Side-chain replacements in a nanobody against an archaeal HTH protein

The target was an HTH domain-containing protein from a Candidatus Bathyarchaeota archaeon, possibly a single domain of it.

Target sequence: MYILRLSDLEKYILRTLSSSDKPLTCIEIARKLGIDGRKIAGKLRALKRLNYVIESDKKYSITHRGRDALLDL

Starting nanobody, numbered sequentially along the chain: EVQLQESGGGLVQAGGSLRLSCAASGRTFSIAAMGWFRQAPGKEREFVAEIRIRSGITYYADSVKGRFTISRDNAKNTVYLQMNSLKPEDTAVYYCAAAVRRNSNEDYWGQGTQVTVSS

A model of the two together, with the target as the first chain:
């Protein structure tokens, strides 16, 4: 597990959330990226444990730590 | 080439306080961030707190905001986690972690220190 390094898919998820005006569901993220929802769900769980995203009512948004990690790329 | 050693864990009553320390040795000049993760029995390791070494910016998990404070002492290459208002759900093995800026695939971890909060 990498503290400051993200996989390509994790980067795409964070960019999608960062550019969104509102929190997104896993299905909405999967549709925007054209990627299997099961893969998105697994990455969201990992990103949440790392405090890169937060979940409320099955919707996800990026945290300040997540935004900073994306800029470090 | 970075070694991390945690200390300060132990048994404490709910409402109490504890201070964890993490001393870094080796090629410490390359460390970009240091932080704390924790793992409760049967659960996956989760983020607790992080400090960016140069900027001093800190991050906290929502579950510990207002109760835990991360800080550092550059002269000793040491970070601290001050844990106040402890709850039984804070019981876990606490791991120190360091991220190195020069090698994007290397994170360093300590061996862990047990924190047990009794009711």
């Amino acid at each position: 597990m990498y503290i400051l390094r993200l996989s390509d898919l994790e980067k795409y998820i964070l960019r999608t959330l960062s550019s969104s005006d509102k929190p997104l569901t896993c299905i909405e993220i999967a549709r925007k990226l054209g990627i299997d929802g099961r893969k998105i769900a697994g990455k969201l769980r990992a990103l949440k444990r790392l405090n890169y995203v937060i979940e409320s009512d099955k919707k996800y948004s990026i945290t300040h730590r997540g935004r900073d990690a994306l800029l470090d790329l | 080439e970075v070694q991390l050693q945690e200390s300060g864990g132990g048994l404490v009553q709910a409402g109490g306080s504890l201070r964890l320390s993490c001393a870094a040795s080796g090629r410490t000049f390359s460390i970009a961030a240091m932080g704390w993760f924790r793992q409760a029995p049967g659960k996956e390791r989760e983020f607790v707190a992080e400090i960016r070494i140069r900027s001093g910016i800190t991050y906290y998990a929502d579950s510990v905001k207002g109760r835990f404070t991360i800080s550092r002492d550059n002269a000793k290459n040491t970070v601290y986690l001050q844990m106040n208002s402890l709850k039984p759900e804070d019981t876990a093995v606490y791991y120190c972690a360091a991220a190195v800026r020069r090698n994007s695939n290397e994170d360093y971890w300590g061996q862990g220190t047990q924190v047990t909060v009794s009711s």

Every structure and binding effect described here was computed, and none was measured.

The first candidate was Val100Leu/Glu106Pro, in the binder's CDR3 loop, where neither original residue had a steady hold on the target. It ranked far lower than the starting design, which remained the parent sequence, the best so far and the basis for further replacements. No reliable binding pose emerged. Proline restricts the backbone and may have distorted the loop, but this pair alone could not show which replacement was responsible.

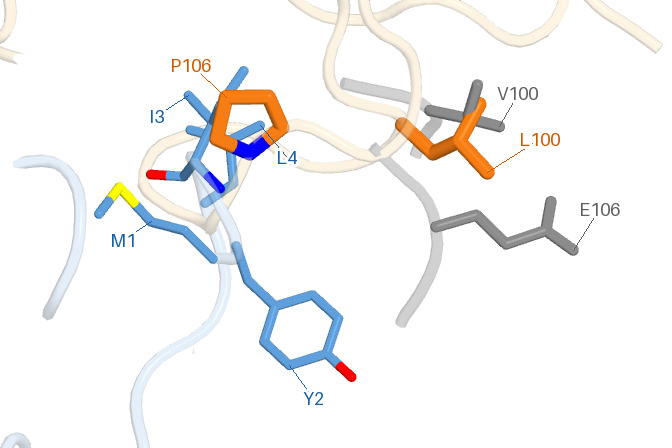
Val100Leu/Glu106Pro overlaid on the parent's pose near target Met1 to Leu4, with old side chains gray, new ones orange and target residues blue. In every panel, a dashed line is a polar contact in that particular model; some don't hold up in repeat predictions, and the text doesn't count them.

Glu50Gln changed a CDR2 residue that formed a salt bridge with the target's Arg65. Predicted affinity fell sharply, and the model could not place the binder with confidence. Glutamine has nearly the shape of glutamate but no charge, so the charge pairing probably mattered.

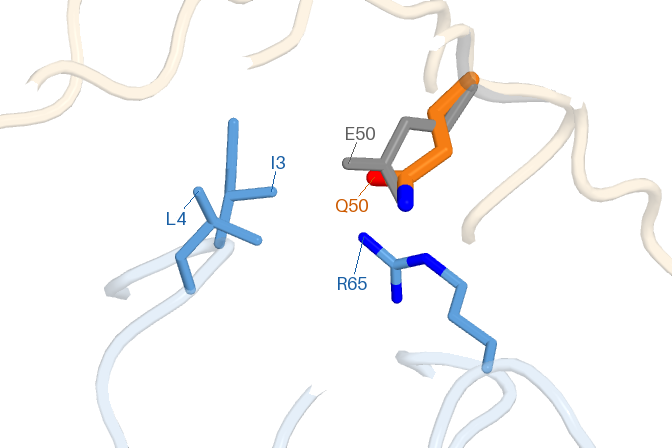
Glu50Gln overlaid on the parent's pose, with target Ile3, Leu4 and Arg65.

Glu50Asp/Arg101Ile shortened that same partner of Arg65 and replaced a CDR3 arginine that had no lasting target contact. This candidate ranked worse, and its pose was uncertain. Aspartate keeps the charge but is one carbon shorter and may have reached Arg65 poorly, although the isoleucine could also have contributed.

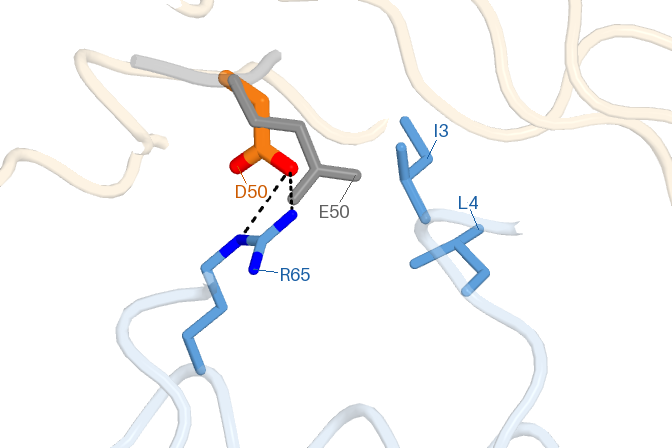
Glu50Asp with target Ile3, Leu4 and Arg65.

Next came Val100Leu alone, at a position that did not engage the target. Predicted affinity was essentially unchanged, and the parent sequence stayed. Leucine found no steady contact either, and the backbone hydrogen bond from binder Ser104 to target Arg5 disappeared. The neutral result pointed to the proline as the likely problem in the first candidate.

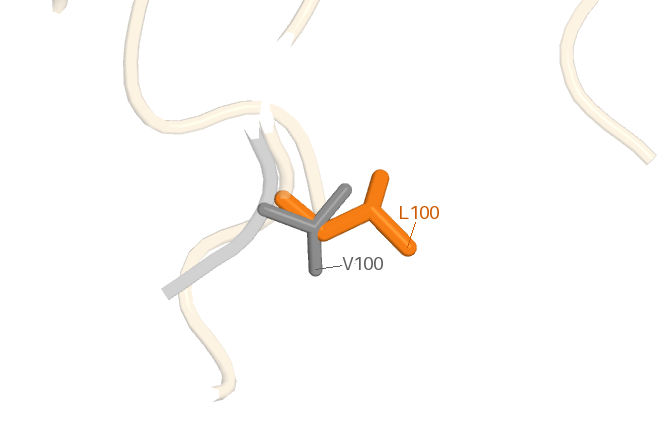
Val100Leu, with no target residue near enough to be drawn.

Ala98Pro altered a CDR3 residue that only grazed the target's Ile3. The predicted effect was strongly negative, with no dependable pose. Proline lacks a backbone amide hydrogen and may have disrupted the strand leading into the loop.

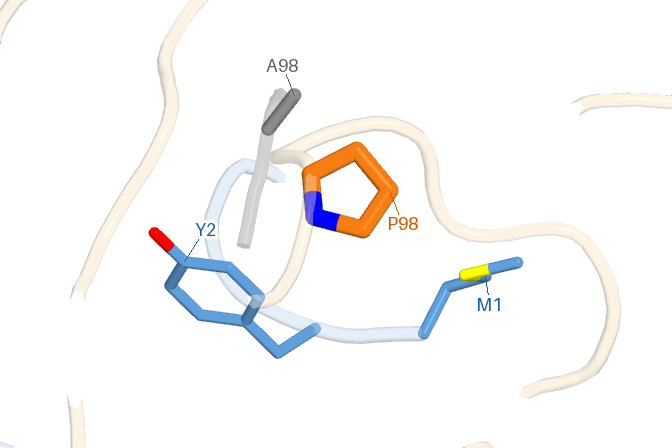
Ala98Pro with target Met1 and Tyr2.

Tyr59Arg/Ser104Arg involved two contact sites. In CDR2, Tyr59 lay against the target's helical residues His64, Arg65 and Asp68 and hydrogen-bonded to Asp68, while Ser104 in CDR3 had its backbone bond to Arg5. The candidate ranked much lower and could not be placed reliably. Each replacement put a positive charge near a target arginine, and one also removed an aromatic ring, so either could have done the damage.

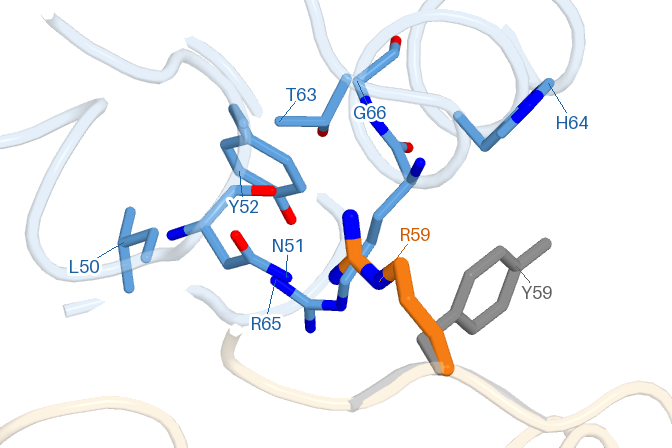
Tyr59Arg overlaid on the parent's pose, with target residues including Asn51, His64 and Arg65.

Asp107Ile replaced a CDR3 residue that rested on the target's Tyr2 and Ile3 and hydrogen-bonded to the Ile3 backbone. Predicted affinity dropped steeply, and no convincing complex was found. Isoleucine might seem to suit such hydrophobic neighbors, but its side chain cannot form hydrogen bonds, and this stretch of target backbone apparently needed a polar partner.

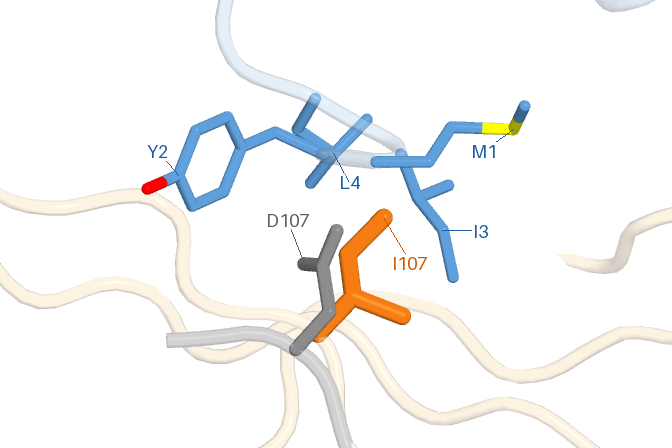
Asp107Ile overlaid on the parent's pose, with target Met1 to Leu4.

In Arg52Asp/Ser104Thr, the old CDR2 arginine formed a salt bridge with the target's Asp72, and the serine bonded to Arg5 through its backbone. The pair ranked far worse, leaving the pose unresolved. Turning an attraction to Asp72 into a repulsion was a plausible cause, though the threonine was never tested separately.

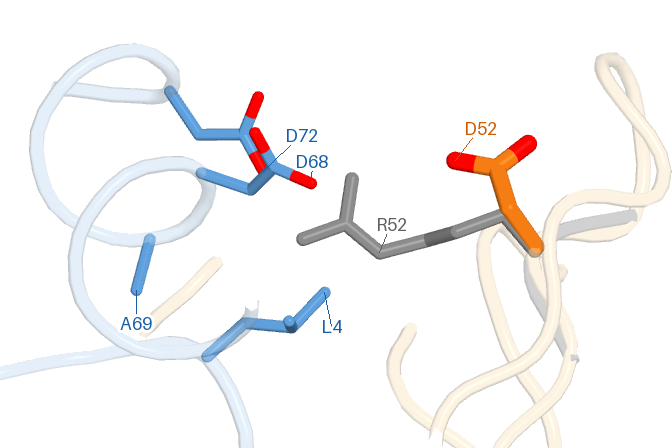
Arg52Asp overlaid on the parent's pose, with target Leu4, Asp68, Ala69 and Asp72.

Glu50Trp put a large aromatic ring in place of the binder's salt bridge to Arg65. The predicted effect was heavily negative, again without a trustworthy pose. Together with the glutamine and aspartate results, this suggested that the site needed both the charge and the length of glutamate.

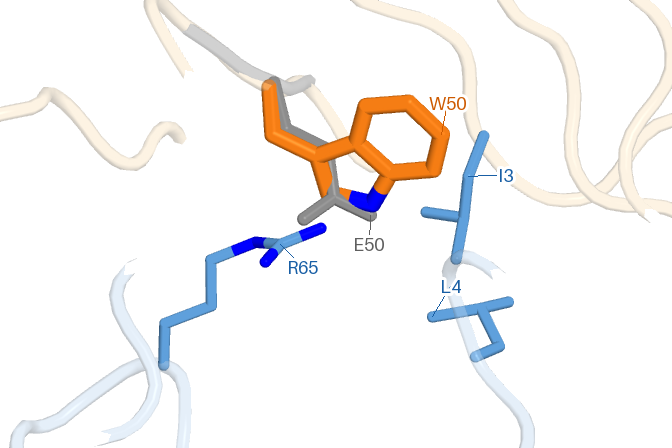
Glu50Trp overlaid on the parent's pose, with target Ile3, Leu4 and Arg65.

Ala98Tyr/Asn105Glu changed two CDR3 residues, the alanine that brushed target Ile3 and an asparagine that lay against target Tyr2. This candidate ranked higher and became the parent sequence. Tyr98 still hardly touched Ile3, whereas Glu105 leaned on target Arg5 and formed a salt bridge with it. The binder's Phe37 also gained contact with Leu4, and its Glu50 met Tyr2 and hydrogen-bonded to the Ile3 backbone. The new charge pair was an attractive explanation, but the two replacements had not been separated.

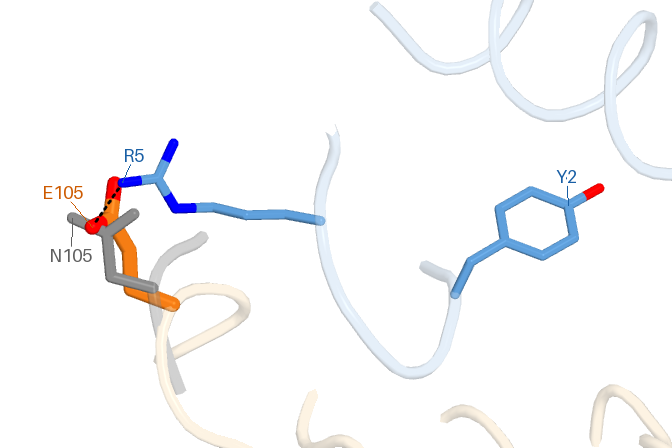
Asn105Glu with target Tyr2 and Arg5.

On this new parent, Asn103Arg replaced a CDR3 residue with no persistent target contact. Predicted affinity fell. The arginine made no steady contact either, but the pose shifted. The recently gained contacts of binder Phe37 and Glu50 were lost, while Ala99 met target Leu4 and Asp107 engaged Tyr2 and the Ile3 backbone. The effect appeared indirect, perhaps arising from a change in the loop's shape or charge.

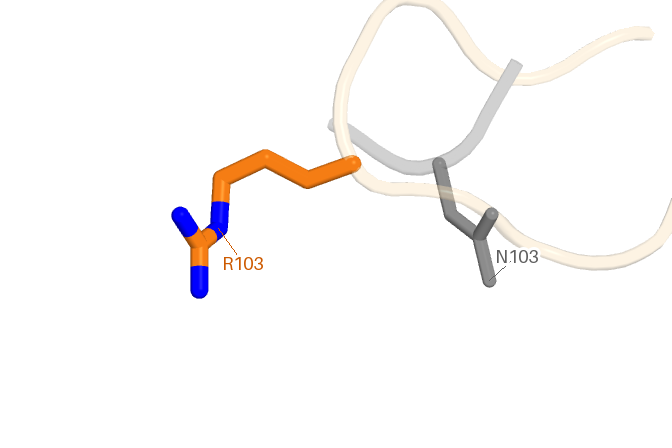
Asn103Arg with the old binder overlaid on the new pose and no target residue near enough to be drawn.

Tyr59Asp/Ser104Tyr came next. In this parent, binder Tyr59 contacted target Tyr2, His64, Arg65 and Asp68, with hydrogen bonds to Tyr2 and Asp68, while Ser104 only skimmed Arg5. The candidate ranked far lower and had no well-defined pose. Aspartate gave up the ring's broad surface and put a negative charge near Asp68, a likely cost, although the bulk added at 104 may also have hurt.

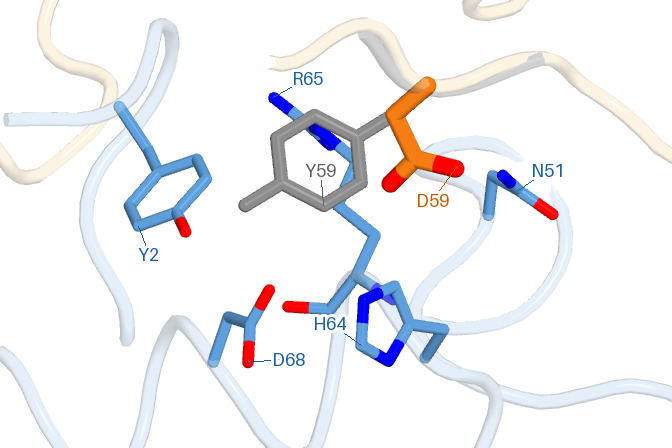
Tyr59Asp overlaid on the parent's pose, with target Tyr2, Asn51, His64, Arg65 and Asp68.

Glu106Pro was then tried alone, on a glutamate that still had no steady target partner. Its predicted effect was strongly negative, and the binder could not be placed confidently. Proline was therefore enough to cause a large loss, probably by constraining the backbone between the binder's contact residues Glu105 and Asp107.

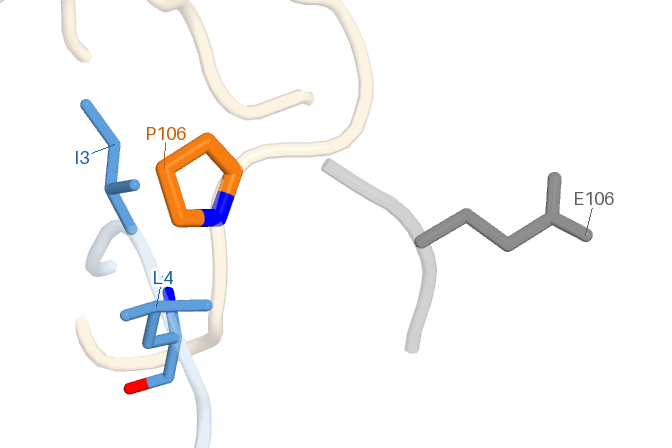
Glu106Pro overlaid on the parent's pose, with target Ile3 and Leu4.

Ala33Gly removed a methyl group in CDR1 that lightly touched the target's Met1 and Ile3. Predicted affinity fell a long way. Glycine kept no steady contact, binder Glu50 lost its hold on Tyr2 and the Ile3 backbone, and Asp107 no longer rested on Ile3. The methyl group, or alanine's stiffer backbone, may have helped organize the surface around the target's N-terminus.

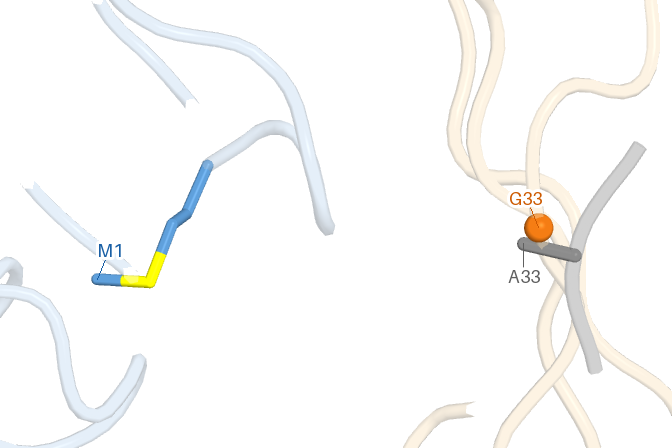
Ala33Gly with target Met1.

Tyr98Ala restored the original residue where the binder's tyrosine had made only glancing contact with Ile3. It ranked better and was carried forward as the parent sequence. Alanine touched Ile3 just as lightly, and binder Ala32 gained contact with Met1. Meanwhile the binder lost the salt bridge from Glu44 to Arg49, along with the Glu50 contact and the Arg52 hydrogen bond to Tyr2. These changes did not readily explain the improvement. The reversal did isolate Asn105Glu, now the only difference from the start, as the source of the predicted gain.

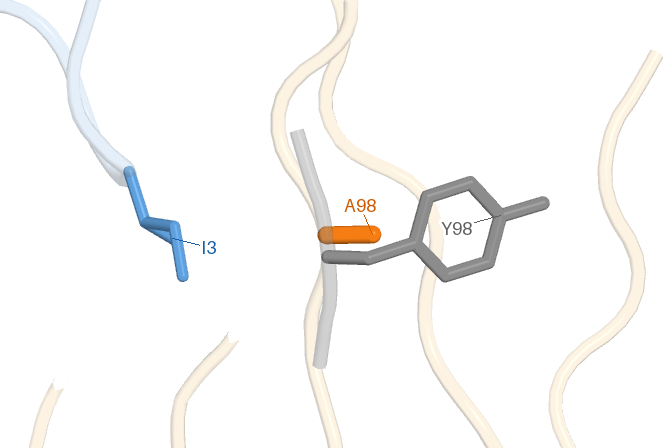
Tyr98Ala with target Ile3.

Arg52Gln/Tyr59Asn changed two CDR2 residues. Arg52 now lay against target Tyr2 and hydrogen-bonded to the Leu73 backbone, while Tyr59 covered His64, Arg65 and Asp68 and bonded to Asp68. The candidate ranked much worse, with no reliable pose. Both amides could still form hydrogen bonds but probably lacked the necessary reach and surface, and their separate shares of the loss were unknown.

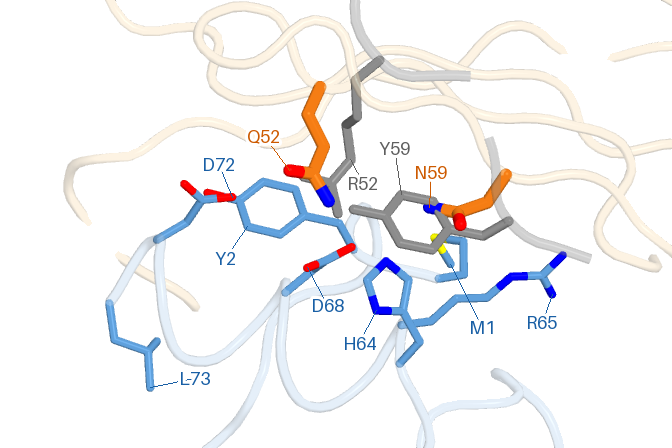
Arg52Gln/Tyr59Asn with target residues including Tyr2, His64, Arg65, Asp68 and Leu73.

Ala99Lys lengthened a CDR3 residue that sat against the target's Tyr2 and Ile3. Predicted affinity fell steeply. The pose moved, leaving the lysine with only faint contacts to Leu4 and Asp72. Binder Glu44 and Arg52 regained their salt bridges and Trp109 met Met1, but Ala32 lost Met1, Glu46 lost Arg49 and Glu50 no longer rested on Ile3. A long, charged side chain probably did not fit this close, hydrophobic spot.

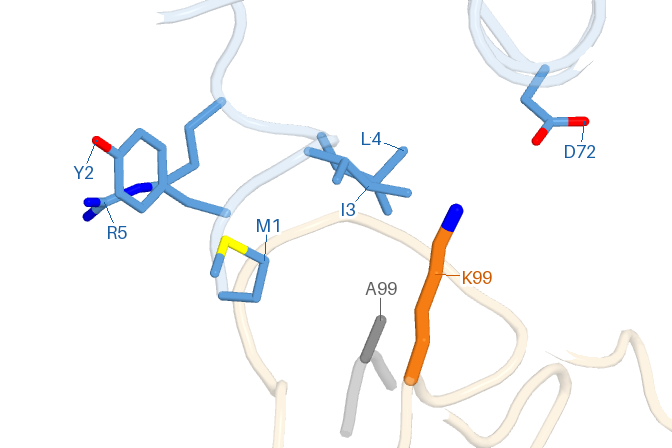
Ala99Lys with target Met1 to Arg5 and Asp72.

The best design overall was thus the one left by Tyr98Ala, which carried Asn105Glu alone. It ranked far higher than the start, and its interface was predicted with moderate confidence.

Final sequence: EVQLQESGGGLVQAGGSLRLSCAASGRTFSIAAMGWFRQAPGKEREFVAEIRIRSGITYYADSVKGRFTISRDNAKNTVYLQMNSLKPEDTAVYYCAAAVRRNSEEDYWGQGTQVTVSS

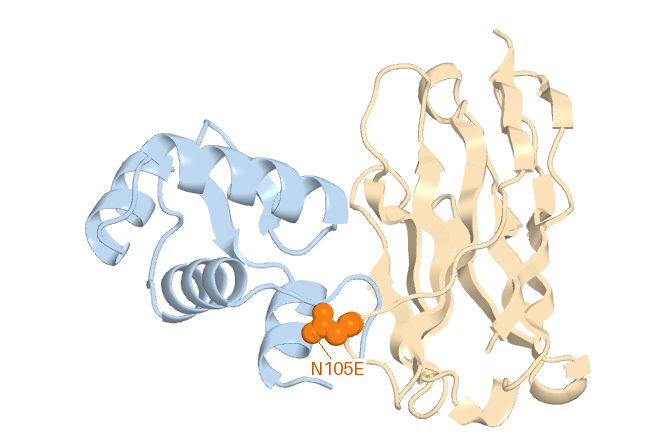
The final complex, with the target pale blue, the binder pale orange and the side chain changed from the start, Glu105, shown as orange spheres.

The predictions favored a binder that held the target's N-terminal segment, Met1 to Arg5, together with the neighboring helical surface. Along that segment they favored small side chains at binder positions 33, 98 and 99 and acidic ones at 105 and 107. In the final model it was Asp107 that paired with Arg5 and bonded to the Leu4 backbone. Glu105 showed no steady contact there, so its benefit may have come from local charge or loop shape.

In CDR2, the predictions favored Glu50 opposite the target's Arg65 and the Ile3 backbone. They also favored keeping the long, basic Arg52 near Tyr2 and Leu73 and the aromatic Tyr59 over His64, Arg65 and Asp68, although those two were only changed in combinations. The binder's framework supplied further, untested contacts, with Phe37 and Trp109 on Leu4, Phe47 and Tyr60 along the stretch from Arg49 to Asn51, and Glu44 and Glu46 beside Arg49.

The binder changes to avoid, by these predictions, were proline at 98 or 106, glycine at 33, lysine at 99, arginine at 103, a hydrophobic residue at 107 and loss of the charge at 50. Even positions that scarcely touched the target mattered, probably because they positioned the residues that did.